Designing a nanobody against a CobE/GbiG C-terminal domain

A helical surface that mixes exposed carboxylates with small hydrophobic patches poses a chemical problem: a binder must cover the greasy parts while replacing the water it strips from the charged ones. The target here, a CobE/GbiG C-terminal domain-containing protein from Actinomycetes, offered such a surface. All structures and outcomes below were computed from models of the interface, and none was measured.

Target sequence: MIVVGVGASRGVTAEELLDLVQDTLAGLGLELRAVGRLATVEGKGDEEGLVEAARVLGVPLVTHSAAALAAVNVPNPSDAALAAVGTPSVCEAAALIETGAHLLVPKRRSSPSNGPALCTIAVARTAEHPSKENHP

Starting nanobody: EVQLVESGGGLVQAGGSLRLFCAASGFPVDSDIIAWLRQAPGKRREWVALIGFLDNVLYADSVKDRFTISRDNAKNTVSLQMNSLKPEDTAIYFCARGLQGYRQLWGQGTQVTVSS

Folding the sequences together gives this model.
């Protein structure tokens, strides 16, 4: 399962986030249908752009506490982010927090045509749990 | 190959309506996000509407409540119903698989001109 971890500033649009996700997955030869969930930090679970992006993708938006994310080892930590939000990288930690996750793409920043970049993502692959059940 | 062909553009008076069609070949229209974008003369291309998985839709603020995107899987098409058209809606309209600019053009687009 593909997990997209998201770090976002207030006011990010679904269009900006979806554009970044699609561009990033295209570089891996993956289609948007491959995404199994979006993941981020608590407090962003009601950020409209993230909620709308998850809805368009047809996937859940999952949140994790800042404390849980702070415990995740990430390849691109930031002292400024750690000081400001208590976790060294929201998008990478959220992508990697699930058991057996392997990072496919480290932190990438959006490139909107107008204004500052308001989001980052990281892409991880996790073990697929529901499709491997052999219960009948 | 992915192919997307836009049609249904034309000249319409302000306040009028127009319906655009995007015909897809090479993939099912429900297998990815399909978007409508537009580019007015001298302006950057901008996102207008999109339809995602399970027919979830999203609109740019400038067209919300006036435009409606829908999908017809039997005809493998996506359409854009445009109501209450304004002169500022004048643009070439493109459909694309996804939102990325370099990948939304698989034909020439369809011109919409709204006269006052």
């Amino acid at each position: 399962m593909i997990v997209v971890g998201v770090g976002a500033s207030r006011g990010v649009t679904a269009e900006e986030l979806l554009d970044l996700v699609q561009d990033t997955l295209a570089g891996l030869g993956l289609e948007l249908r491959a995404v199994g969930r979006l993941a981020t930090v608590e407090g962003k679970g009601d950020e409209e752009g993230l909620v709308e992006a998850a809805r368009v993708l047809g996937v859940p938006l999952v949140t994790h506490s800042a404390a849980a994310l702070a415990a995740v080892n990430v390849p691109n930590p930031s002292d400024a982010a750690l000081a400001a939000v208590g976790t060294p990288s929201v998008c990478e930690a959220a992508a990697l927090i699930e058991t057996g996750a392997h990072l496919l793409v480290p932190k990438r920043r959006s490139s909107p045509s107008n204004g500052p970049a308001l989001c980052t993502i990281a892409v991880a692959r996790t073990a697929e749990h529901p499709s491997k059940e052999n219960h009948p | 190959e992915v192919q997307l062909v836009e049609s249904g553009g034309g000249l319409v008076q302000a306040g009028g309506s127009l319906r655009l069609f995007c015909a897809a070949s090479g993939f099912p229209v429900d297998s990815d996000i399909i978007a409508w974008l537009r580019q007015a003369p001298g302006k950057r291309r901008e996102w207008v509407a999109l339809i995602g998985f399970l027919d979830n839709v999203l609109y740019a603020d400038s067209v919300k409540d006036r435009f409606t995107i829908s999908r017809d899987n039997a005809k493998n098409t996506v359409s854009l119903q445009m109501n209450s058209l304004k002169p500022e809606d004048t643009a070439i309209y493109f459909c694309a698989r996804g939102l990325q600019g370099y990948r939304q053009l698989w034909g020439q687009g369809t011109q919409v001109t709204v006269s006052s």

Residues are numbered sequentially along each chain, with no antibody numbering scheme.

1. The first design combined L58Y in CDR2 with Y102R in CDR3. L58 had rested against target E52, while Y102 only grazed target D23. Were the binder to take on both changes, the predicted result would be a loss of binding. No reliable pose emerged, so neither change could be singled out, and the starting design stayed in place.

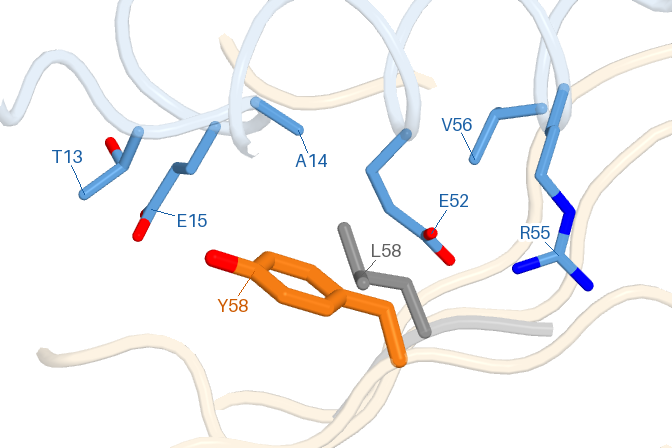
L58Y near target E52, R55 and V56, with the old side chain gray, the new one orange and target residues blue. Here and below, any dashes link polar atoms that lie close in one sampled model; the text goes by what most predictions agree on, which may be fewer bonds.

2. L58V shortened the same neighbor of target E52, and R103M replaced a CDR3 arginine that had no stable contact. Bearing these substitutions, the binder was predicted to bind less strongly, and its placement was again uncertain. Leucine may have suited position 58, but both tests of it included a second change.

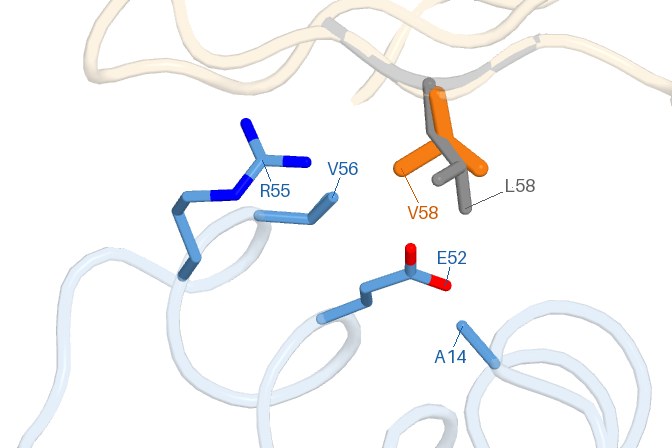
L58V laid onto the earlier pose, near target A14, E52, R55 and V56.

3. The I33E, Q100Y variant was also built from the starting design. I33 in CDR1 had packed against target L32 and V56, and Q100 in CDR3 had brushed target D19, Q22 and D23. The variant was computed to be the weaker binder, with no dependable pose. Burying a carboxylate against hydrophobic side chains is costly, which made I33E a plausible cause, though an unproven one.

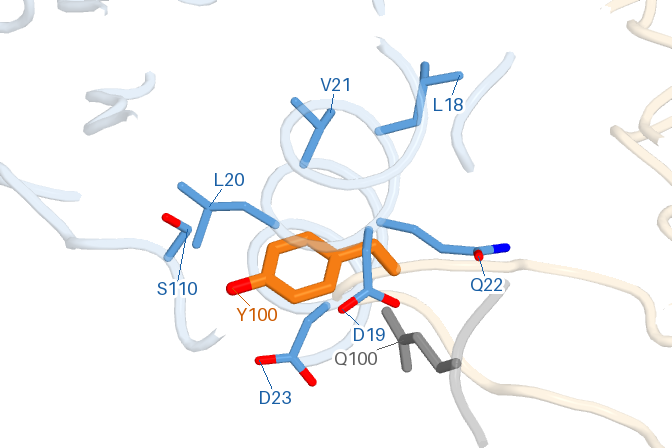
Q100Y laid onto the earlier pose, beside target D19, Q22 and D23.

4. S31Q lengthened a CDR1 residue that skimmed target R33. N56D charged a CDR2 residue that had leaned on target R55 and hydrogen-bonded to its backbone. This variant was dropped, being predicted to bind worse. Its pose was unresolved, but aspartate lacks the amide NH₂ with which asparagine can donate to a backbone carbonyl, and that may have mattered.

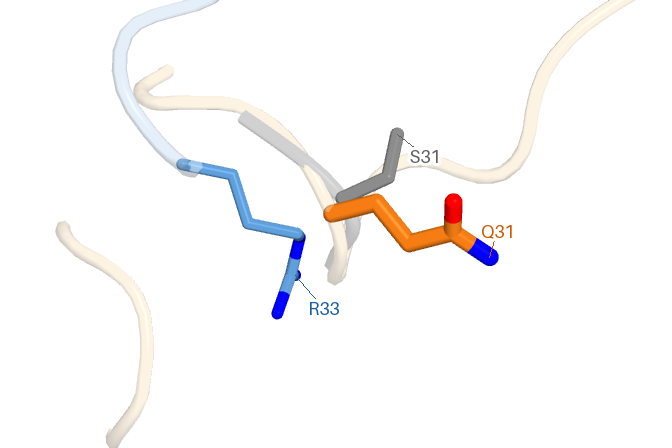
S31Q laid onto the earlier pose, next to target R33.

5. G52S added a side chain in CDR2, where glycine had scarcely reached target V56. The change strengthened predicted binding, and this became the best design so far. S52 packed against target V56 and hydrogen-bonded to its backbone, as binder N56 now did too, while binder L58 reached target A14. Binder I33 lost touch with target V56, and binder F53 gave up its backbone bond there and its packing on target L57. A small hydroxyl probably fitted the gap and satisfied an exposed backbone group, outweighing those losses.

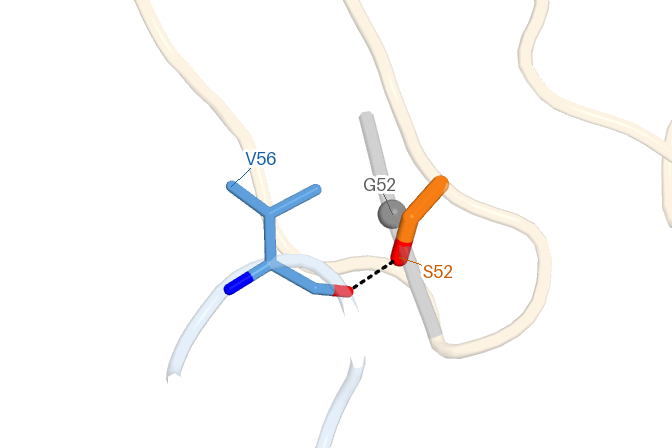
G52S beside target V56.

6. Next came I33L in CDR1 and F53H in CDR2. I33 had touched target L32, and F53 had lain against target L32 and R33. With both changes the modelled result was an improvement in binding, and both were carried forward. L33 now also packed on target L18 and Q22 and made a backbone hydrogen bond to the latter, contacts that binder L99 gave up. H53 kept the old ring's partners and added target L57, while framework W47 gained a hydrogen bond to target E15. Leucine's different branching may have helped it reach the helix, though the credit belonged to the pair.

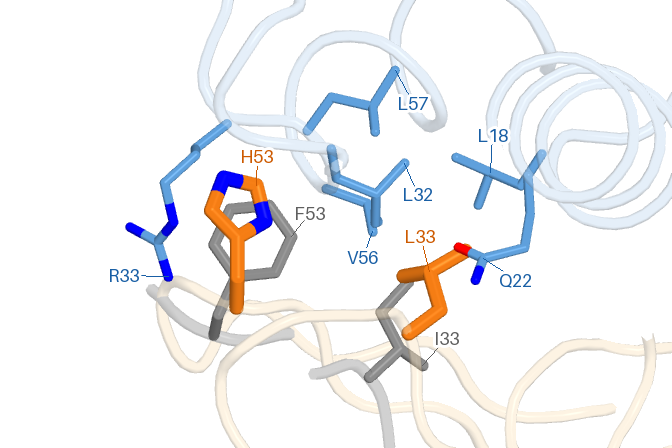
F53H and I33L among target L18, Q22, L32, R33, V56 and L57.

7. Y102P and R103N altered adjacent CDR3 residues. Y102 had barely met target D23, and R103 by now lay against target A26 and G27. Bearing these substitutions, the binder was predicted to bind far more strongly, and it became the best design so far. P102 packed on target D23, while N103 hydrogen-bonded to both the side chain and backbone of that aspartate. In CDR1, S31 gained a backbone-to-backbone bond with target L32, and D32 settled against target Q22. Proline may have stiffened the loop while asparagine supplied a short donor suited to the carboxylate.

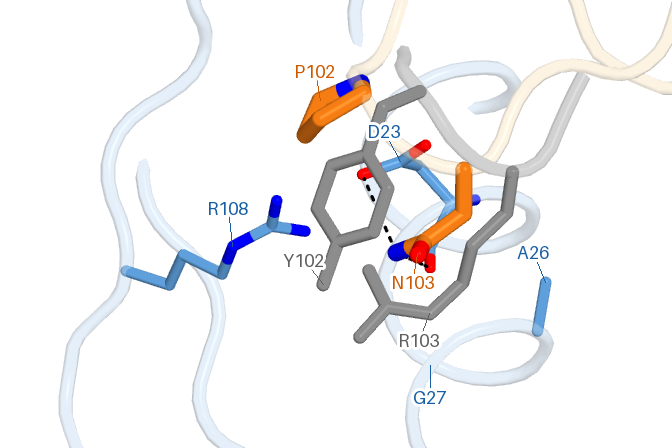
R103N and Y102P near target D23, A26, G27 and R108.

8. The D30E, D32N variant was built from that design. In CDR1, D30 had just brushed target R33, and D32 had packed on and hydrogen-bonded to target Q22. The variant was computed to be neither clearly stronger nor weaker, and was not kept. E30 found no lasting partner, N32 retained the hydrogen bond, and binder S31 gained one to target E31. Position 32 apparently did not need a charge.

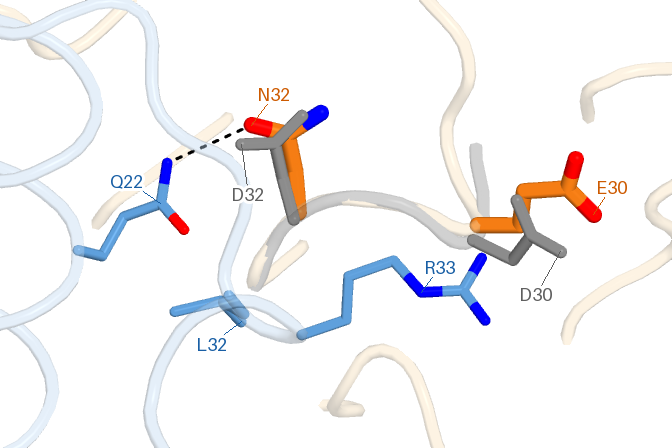
D32N and D30E near target Q22, L32 and R33.

9. D30Y and D32S revisited those aspartates, one loosely beside target R33 and the other bonded to target Q22. The prediction was no real gain and no real loss, so the best design so far stood. Y30 made no stable contact, and S32 only grazed target Q22 and L32. Even the hydrogen bond from position 32 seemed dispensable.

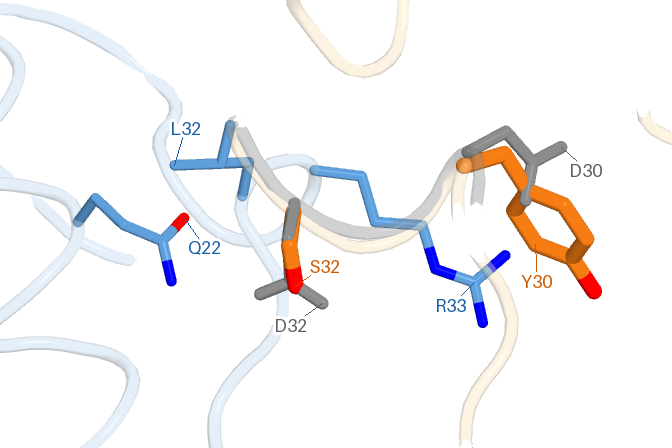
D32S and D30Y near target Q22, L32 and R33.

10. N103D swapped amide for carboxylate at the CDR3 residue that had hydrogen-bonded to target D23. It greatly weakened predicted binding and was discarded. D103 lost its hold on target D23 and merely rested on target A26. Binder S31 also lost its bond to target L32, and binder D32 its packing on target Q22. Since the shape hardly changed, the likely causes were the missing donor and repulsion between like charges.

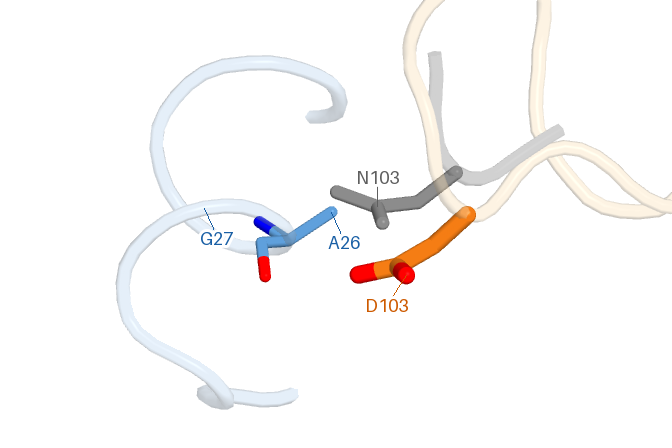
N103D near target A26 and G27, with the old binder laid onto the new pose.

11. L33F enlarged the CDR1 residue that had packed on target L18 and Q22. Were the binder to adopt it, the expected result would be a large loss of binding, so leucine stayed. F33 actually touched more of the target, adding L32, V56 and L57. However, binder S31 lost its contacts with target E31 and L32, and binder L50 left target L18. The ring probably wedged its neighbors away, showing that a residue can gain contacts at the interface's expense.

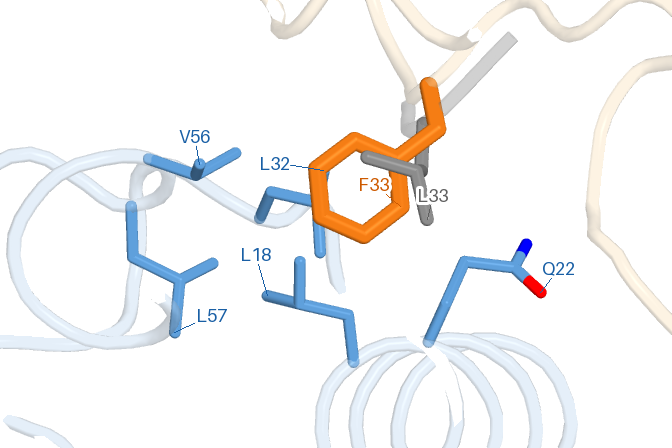
L33F among target L18, Q22, L32, V56 and L57.

12. R97K changed a CDR3 residue that had formed a salt bridge with target E31 at the start but now only skimmed target Q22. With lysine, the binder was predicted to bind less strongly and was set aside. K97 made the same faint contact, yet binder S31 came away from target E31 and L32, and binder N103 stopped packing on target D23. Direct contacts did not explain this, though arginine may have supported the loops.

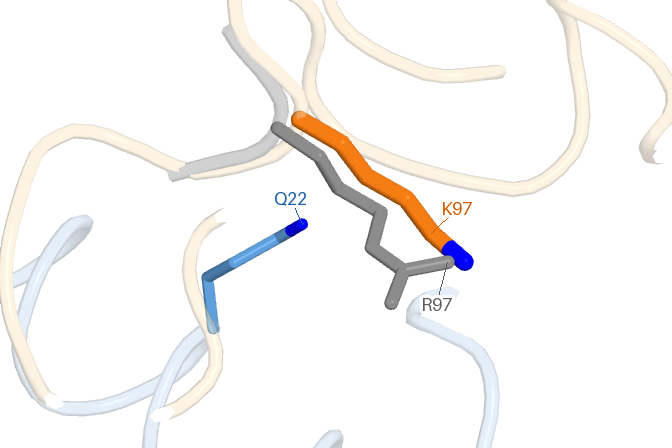
R97K near target Q22.

13. Another variant of the best design so far paired D32S with L50I. D32 had bonded to target Q22, and L50 in CDR2 had packed on target L18. Its computed binding was about the same, and it was not adopted. S32 again only brushed target Q22 and L32, while I50 left target L18 and barely reached target E15. Both original contacts appeared to be secondary.

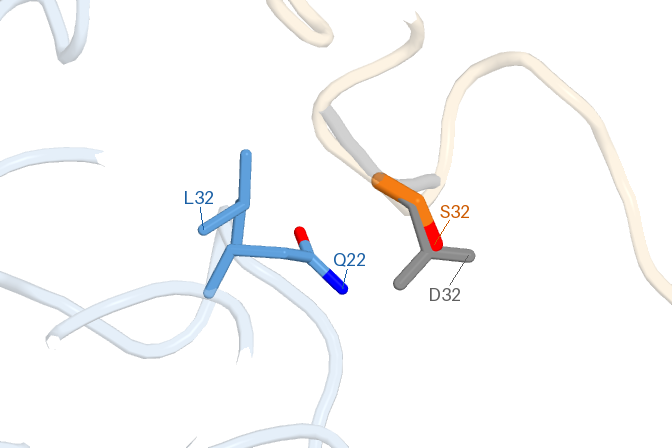
D32S near target Q22 and L32.

14. S31Y and L33A redistributed bulk in CDR1. S31 had touched target E31 and bonded to the backbone of target L32, and L33 had sat against target L18 and Q22. This variant was dropped, with far worse predicted binding and no trustworthy pose. Tyrosine could have crowded the backbone pairing, alanine could have left a cavity, or both.

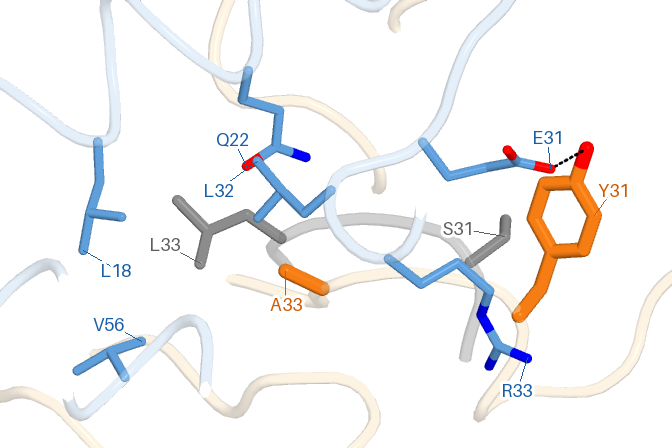
S31Y and L33A near target L18, Q22, E31, L32 and R33.

15. L33I restored the original residue where leucine had packed on target L18 and Q22. L99A trimmed a CDR3 residue that had packed on target D19 and bonded to it through the backbone. Together they sharply weakened predicted binding and were not kept. Both new residues retained those contacts, and I33 added target L32, but binder S31 lost target E31 and L32, and binder D32 lost its bond to target Q22. A subtle shift of CDR1 was a possible cause, though neither change was tested alone.

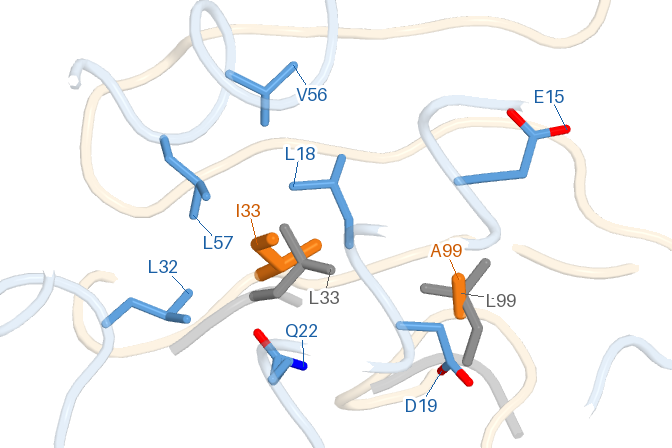
L33I and L99A near target L18, D19, Q22 and L32.

The best design overall was design 7, carrying I33L, G52S, F53H, Y102P and R103N. It had a confidently modelled interface and was predicted to bind far better than the start.

Final sequence: EVQLVESGGGLVQAGGSLRLFCAASGFPVDSDLIAWLRQAPGKRREWVALISHLDNVLYADSVKDRFTISRDNAKNTVSLQMNSLKPEDTAIYFCARGLQGPNQLWGQGTQVTVSS

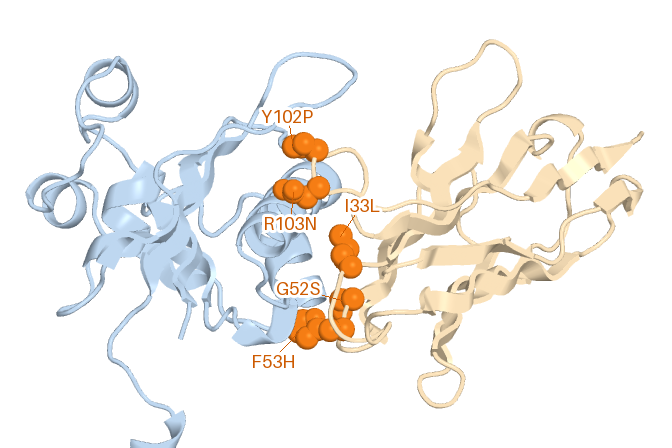
The final complex, with the target pale blue, the binder pale orange and side chains that differ from the start as orange spheres.

For this target, the predictions favor a CDR3 that meets the acidic helix with hydrogen-bond donors. The backbone of binder residues 99 to 101 bonded to target D19, Q100 reached the target loop from S111 to S113, and P102 and the neutral amide of N103 engaged target D23. In CDR2 they favor a small hydroxyl at 52 beside target V56, with an amide at 56 along the backbone of target R55 and V56, and histidine at 53 against target L32, R33 and L57. In CDR1 they favor leucine at 33 against target L18 and Q22, and a serine at 31 paired with the backbone of target L32, a bond lost in several designs predicted to be weaker. Framework W47 and R44 added contacts with target E15 and S113, while binder positions 30, 32 and 50 tolerated the changes tried. The predictions argue against a carboxylate at 103, an aromatic ring at 33 and lysine in place of R97, and they advise caution with shrinking L33 or L99.